# Substitutions in a minibinder against an Adhaeribacter NuiA-like protein

The target was the sugar-non-specific nuclease inhibitor NuiA-like protein from Adhaeribacter.

Target sequence: MAEVNAPAVDIFMKNLQERCEGLFYLSESEYPLEPIILEVSDTAAVTNADVLKLAGQPEDAPVEVVDLPYFLRNQTADVPDPDEFIQTMVQRFRDLQAFLLAQLQEVKVYRIGRREIQVYALGKLNQSQLAGFKTTSVET

Starting binder sequence: GLEELRRELEEIAEEDEEEEEEEPGASPEERLARYRRTSRRLNRAFRRAADRARSDEERAAFDAAYHDAMSGLIRRYRQ

Predicted structure:
Amino acid sequence: MAEVNAPAVDIFMKNLQERCEGLFYLSESEYPLEPIILEVSDTAAVTNADVLKLAGQPEDAPVEVVDLPYFLRNQTADVPDPDEFIQTMVQRFRDLQAFLLAQLQEVKVYRIGRREIQVYALGKLNQSQLAGFKTTSVET
Amino acid sequence: GLEELRRELEEIAEEDEEEEEEEPGASPEERLARYRRTSRRLNRAFRRAADRARSDEERAAFDAAYHDAMSGLIRRYRQ
């Protein structure tokens, strides 16, 4: 461990957990957002194959990589005539997006597979850890 | 194990349903606060179980149970 900063990582992950609680990604289903942290040898050298392995996905699974604002475009957009619940969810997604982009470097959203797409939104927390959230998008 | 998690998730969901029935005039803010409390309880139950999962298969079963519970809660609050 070239950089040991466990209290700062713990604080980040606690904050991320609180921000994700009760959030869900609305597709053809409504999967919760789960905070995640992944150990890598060097965050500067991470490939799609590395992410597939860490996610427990087949080596030949299709992967699409998009940026975070694009992935969350429908969760952060203004909604006409929103009720309190919807408006709160929109604001929470805006806050989560801003938090991740401020705290992590090079945030990428890995969309893995088809129909039940396993989604890993990950950015560089430090030299050896990627962090963010995972969810599932059902697109049939 | 899985049966214990399912029982706990179901119990949490039932308590939320009972609380909602007891407060039919709850404001949108009060309703939202209840959603957040219940979702937090579901999540904590799930995390405790997931930390003790003994295999990838058991972990996947816990994930599925949590998704089912959260989906039910979300659908009730979205109408």

All structures and binding outcomes described here were computed, and none was measured experimentally.

## Contacts with target E30 and E21

The first candidate carried R75->Y in the binder's third helix, where the arginine lay against target E30 and formed a salt bridge with it. It was predicted to bind far worse than the starting design and was discarded. No reliable bound arrangement emerged, possibly because tyrosine could not replace the positive charge facing E30.

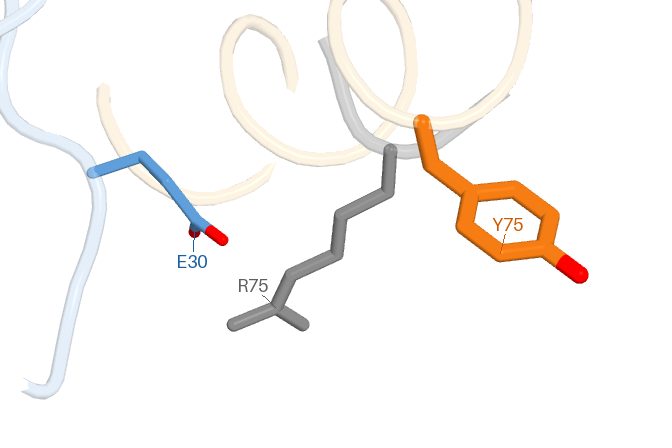
R75->Y beside target E30, with the old side chain in gray, the new one in orange and target residues in blue. Only one of the repeated predictions is pictured each time, with dashes for its possible hydrogen bonds; the discussion ignores those that don't recur across predictions.

In the second helix, S39->T replaced a serine that only grazed target E21 and G22. Predicted affinity decreased, and serine was retained. The threonine rested against G22, while binder I74 lost contact with target E30 and binder H67 gained a hydrogen bond to its backbone. The added methyl group may have nudged the helices out of position.

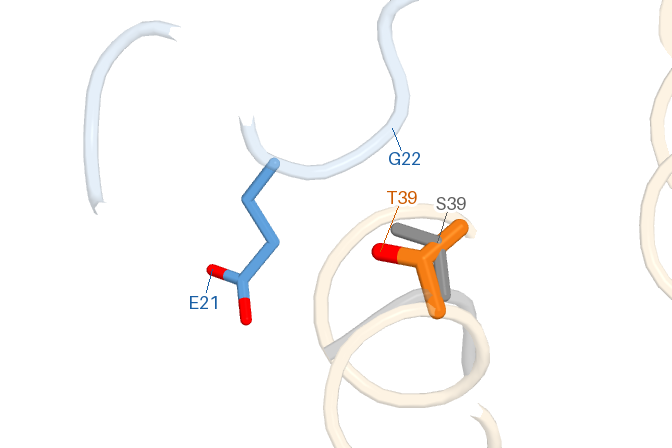
S39->T with target E21 and G22.

S71->Y altered a third-helix serine that was hydrogen-bonded to target E30. This candidate scored far below the starting design and was dropped. It could not be placed on the target with confidence, suggesting that the site had too little room for an aromatic ring.

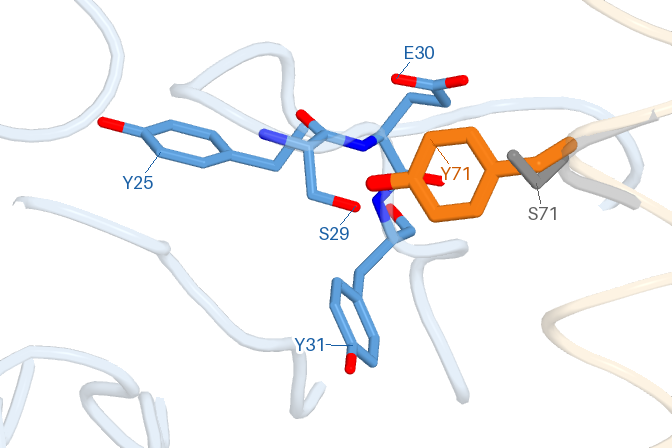
S71->Y laid onto the earlier design's pose, with target Y25, S29, E30 and Y31.

## The surface around target F24 and F85

The next candidate combined D63->E and I74->F in the third helix. D63 sat near the similarly charged target E34, and I74 touched target F24 and E30. The modelled interface improved, making this the working design. E63 remained close to E34, whereas F74 reached target L26 and F85 as well as F24 and E30. Binder M70 also met F24, although S71 lost its hydrogen bond. Fuller coverage of this hydrophobic patch was a plausible cause, but neither substitution was tested alone.

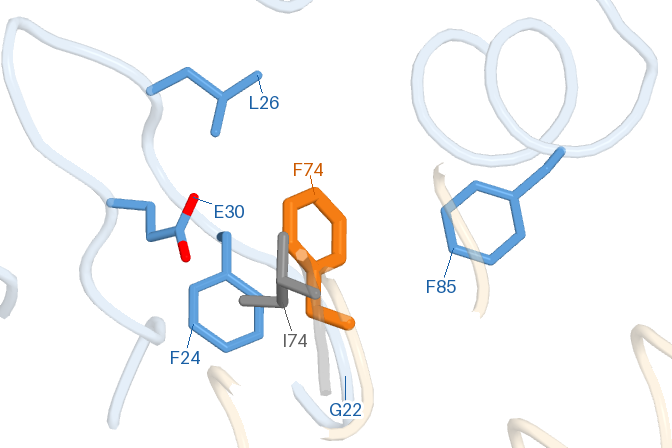
I74->F with target G22, F24, L26, E30 and F85.

L32->R and Y35->L were introduced together in the second helix. L32 contacted target E84, F85 and T88, while Y35 lay against G22 and F85 and hydrogen-bonded to the G22 backbone. The pair was expected to give a much weaker binder and was rejected. No dependable complex was obtained. Placing a charge beside F85 or removing the tyrosine's ring and hydroxyl could each have been responsible.

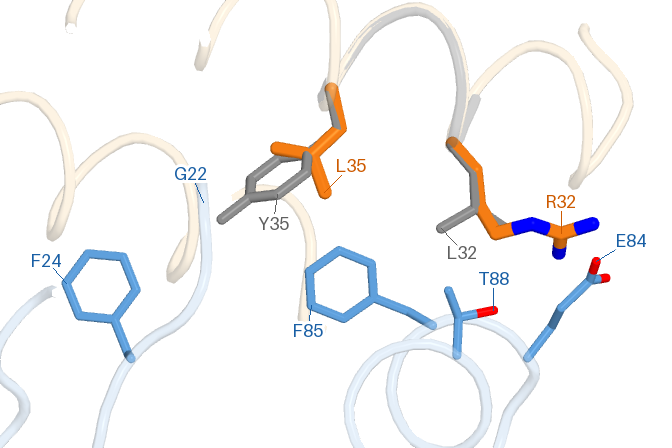
L32->R and Y35->L laid onto the earlier design's pose, with target G22, F24, E84, F85 and T88.

## Arginines of the second and third helices

R40->G and R78->E removed two binder arginines. R40, in the second helix, formed a salt bridge with target E21; R78, in the third, formed one with E30 and also leaned on F85. Predicted affinity fell sharply, so the working design stood. G40 scarcely reached E21, and E78 made only marginal contact with D83 and F85. Lost charge pairing probably contributed, as might the tendency of glycine to destabilize helices.

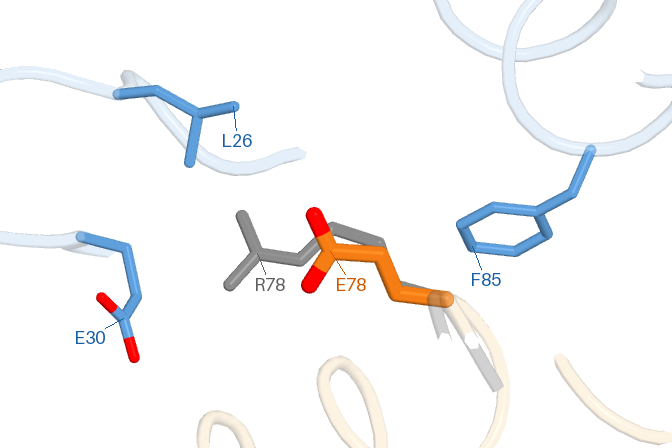
R78->E with target L26, E30 and F85.

With R75->A, the arginine paired with target E30 was cut back to a methyl group. The candidate scored far below the working design and was set aside. Alanine made no persistent contact with the target. Together with the tyrosine result, this pointed to a need for the salt bridge, since neither a small nor a large neutral residue could stand in.

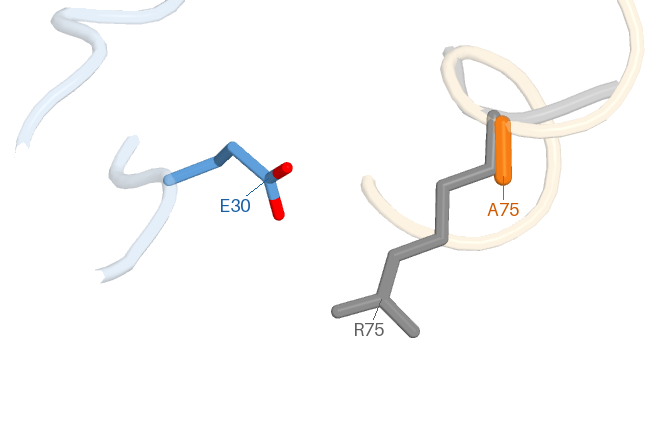
R75->A with target E30.

R44->E reversed the charge of a second-helix residue that had no lasting contact with the target. The candidate was predicted to bind better and became the working design. E44 also stayed clear of the target, but binder R36 gained a salt bridge with target E21. Any effect was presumably indirect, and the contacts did not reveal how it arose.

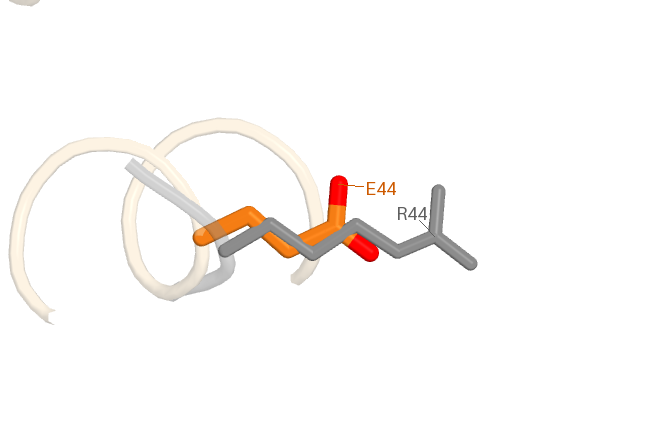
R44->E, with no target residue near enough to be drawn.

## The second helix along target G22 and Q17

Y35->F removed only the hydroxyl of the binder tyrosine that touched target G22 and F85 and hydrogen-bonded to the G22 backbone. The modelled interface deteriorated, and tyrosine was kept. Phenylalanine preserved the contacts with both residues but lacked the hydrogen bond, and several contacts shifted elsewhere. The hydroxyl therefore seemed to help anchor the helix to this target loop.

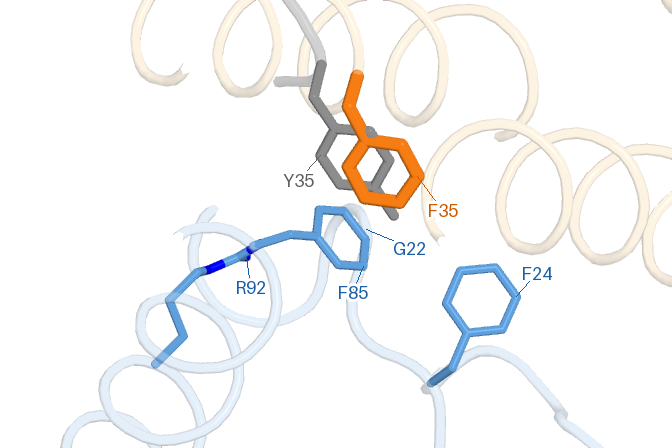
Y35->F with target G22, F24, F85 and R92.

Another candidate paired R47->Q with R75->A. Binder R47 merely brushed target Q17, while R75 held its salt bridge to E30. Predicted binding was far worse, and neither substitution was adopted. The complex had no well-defined arrangement. Because R75->A alone had already caused a large loss, little could be concluded about position 47.

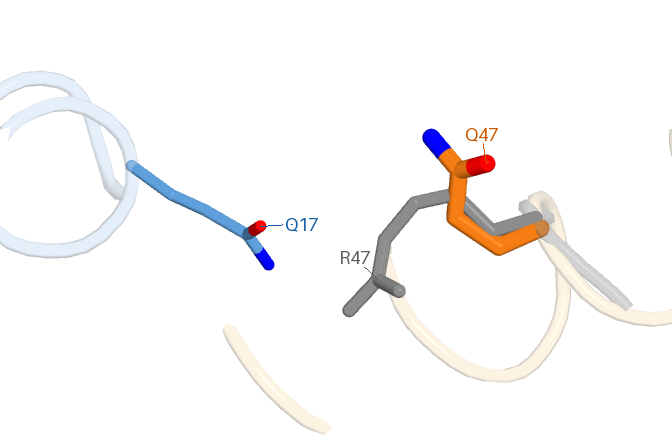
R47->Q laid onto the earlier design's pose, with target Q17.

N43->Y replaced a second-helix asparagine that hydrogen-bonded to target Q17. Predicted affinity increased, and the substitution joined the working design. The tyrosine lay against both Q17 and P35, while binder S39 gained contact with target E21 and binder Y66 with P32. Aromatic rings often sit well against proline, and the broader contact probably outweighed the lost hydrogen bond.

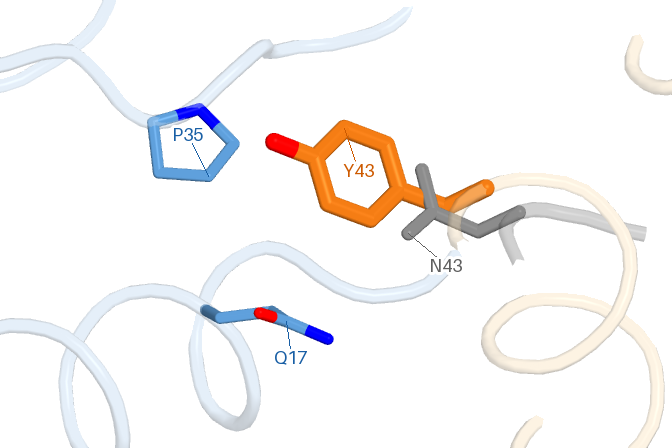
N43->Y with target Q17 and P35.

## The target helix bearing F85, T88 and M89

L32->F enlarged a second-helix leucine that, in the working design, touched target T88. The result was expected to be a far weaker binder and was not kept. The ring contacted F85, T88, M89 and R92, but binder S39 lost its contact with E21. The wider footprint did not explain the decline, although a bulky ring might have wedged the helix away from its preferred position.

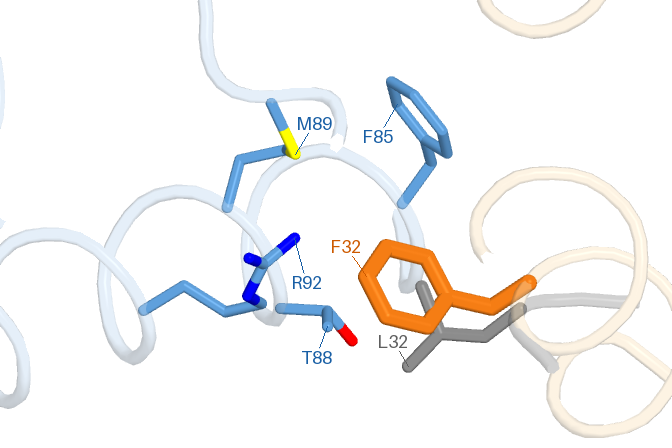
L32->F with target F85, T88, M89 and R92.

In the third helix, R78->F replaced an arginine that bridged to target E30 and rested on F85 and I86. This candidate fell far below the working design in predicted affinity and was discarded. F78 touched F85 and M89, but the salt bridge was gone and binder F74 no longer reached F85. Arginine probably suited this position by offering both a hydrocarbon stem for F85 and a charged tip for E30, a reading consistent with the earlier glutamate candidate.

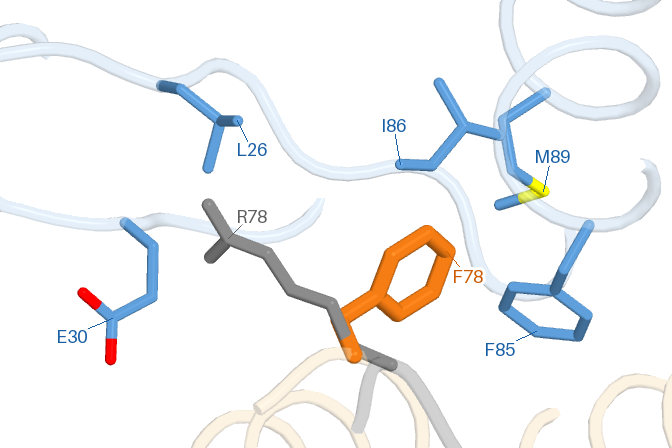
R78->F with target L26, E30, F85, I86 and M89.

## Target E21 and the strand from E30 to P32

S39->V changed the second-helix serine that now lay against target E21. The candidate was predicted to bind worse, so serine stayed. Valine touched E21 and G22, while binder Y43 lost contact with target P35 and binder R36 with R92. Valine and threonine both branch close to the backbone, and their similar outcomes suggested that this shape fitted poorly here.

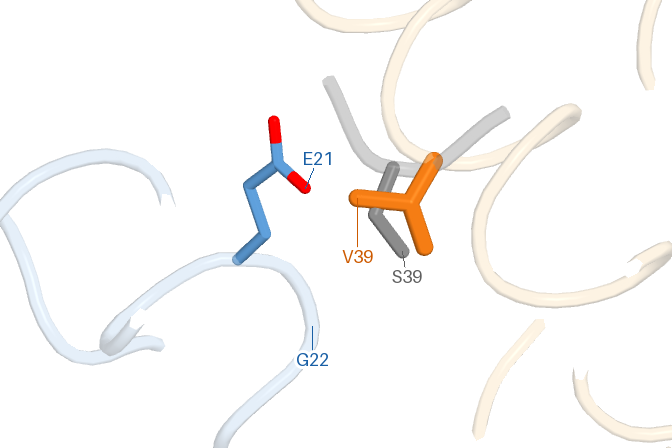
S39->V with target E21 and G22.

H67->K altered a third-helix histidine that touched target Y31 and P32 and hydrogen-bonded to the E30 backbone. Predicted affinity was essentially unchanged, and the working design was left as it was. Lysine kept the contacts with Y31 and P32 without the hydrogen bond, while binder S71 regained its bond to E30. The histidine's bond thus appeared dispensable, or at least replaceable.

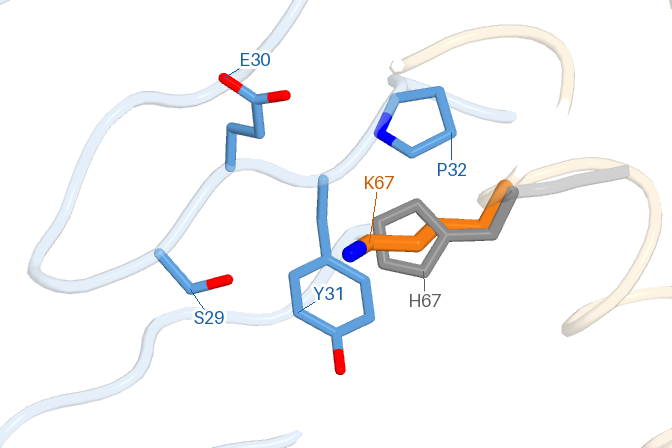
H67->K with target S29, E30, Y31 and P32.

R36->P and R40->A were made together in the second helix. R36 formed a salt bridge with target E21, hydrogen-bonded to the E18 backbone and lay against the similarly charged R92; R40 touched E21. The modelled interface deteriorated greatly, and both arginines were retained. P36 hardly reached E21, although A40 still touched it and made a backbone hydrogen bond with it. Loss of positive charge and distortion of the helix by proline were both plausible causes.

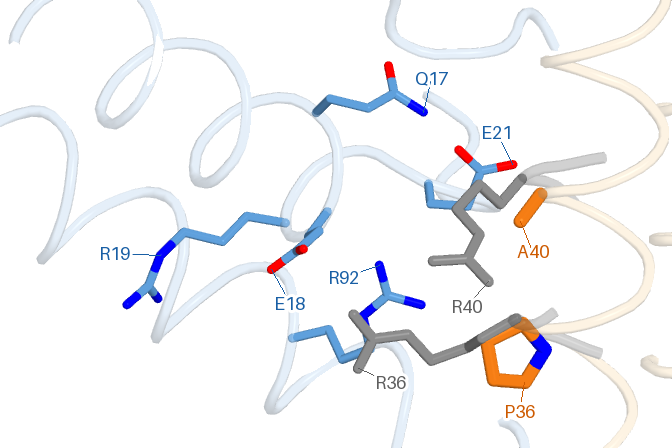
R36->P and R40->A with target Q17, E18, R19, E21 and R92.

The following candidate joined H67->M with the reversion F74->I. Binder H67 still engaged target Y31, P32 and the E30 backbone, and F74 spanned F24, L26, E30 and F85. It scored far below the working design and was rejected. M67 touched only P32, I74 touched only F24 and E30, and binder R36 lost its bond to E18. The loss was consistent with a benefit from phenylalanine at position 74, though methionine may have shared the responsibility.

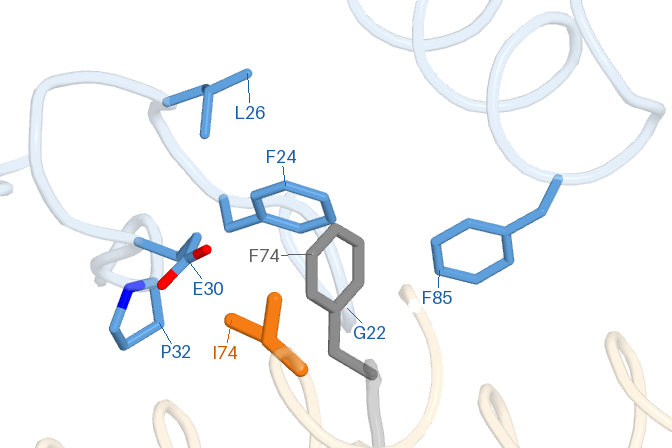
F74->I with target G22, F24, L26, E30, P32 and F85.

H67->I was made alone, again replacing the histidine that contacted target Y31, P32 and the E30 backbone. This candidate was expected to be a stronger binder and was adopted. Isoleucine gave up the hydrogen bond but stayed against Y31 and P32; binder E63 gained contact with target E34, and binder Y66 lost contact with P32. A compact hydrophobic side chain may have fitted these rings more closely than histidine or the flexible lysine and methionine.

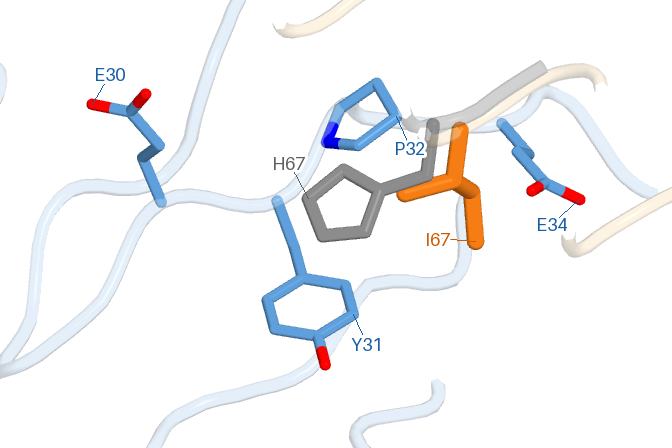
H67->I with target E30, Y31, P32 and E34.

## The complete interface

The best design overall carried N43->Y, R44->E, D63->E, H67->I and I74->F. It was predicted to bind far better than the starting design, with a confidently modelled interface.

Final binder sequence: GLEELRRELEEIAEEDEEEEEEEPGASPEERLARYRRTSRRLYEAFRRAADRARSDEERAAFEAAYIDAMSGLFRRYRQ

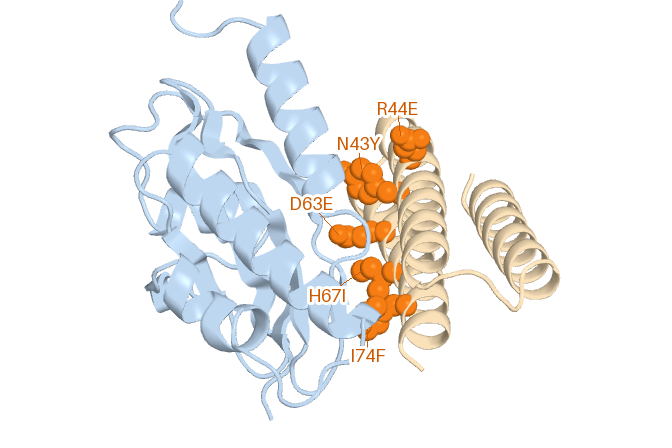
The whole final complex, with the target in pale blue, the binder in pale orange and side chains that differ from the start as orange spheres.

The predictions favored a binder that covered the target's hydrophobic F24, L26 and F85 while supplying positive charge to the nearby glutamates. Binder F74 spanned that patch, supported by M70 against F24 and by L32, Y35 and Y77 around F85. Arginines at binder positions 75 and 78 paired with target E30, and those at 36 and 40 paired with E21. The evidence was most direct for R75 and R78, each of which was replaced alone.

Elsewhere on the binder, the models preferred tyrosine at 35 for its hydrogen bond to the target's G22 backbone, tyrosine at 43 against Q17 and P35, and isoleucine at 67 against Y31 and P32. Glutamate was favored at 44 for unclear reasons. E63 formed a salt bridge with target K134 in the final complex, but its own contribution was never isolated.

The predictions argued against removing the arginines that faced E30 or E21, placing an aromatic ring at binder position 32 or 71, and replacing the small serine at 39 with a branched residue. Added bulk was favored only at particular sites, and touching more target residues did not by itself raise predicted affinity.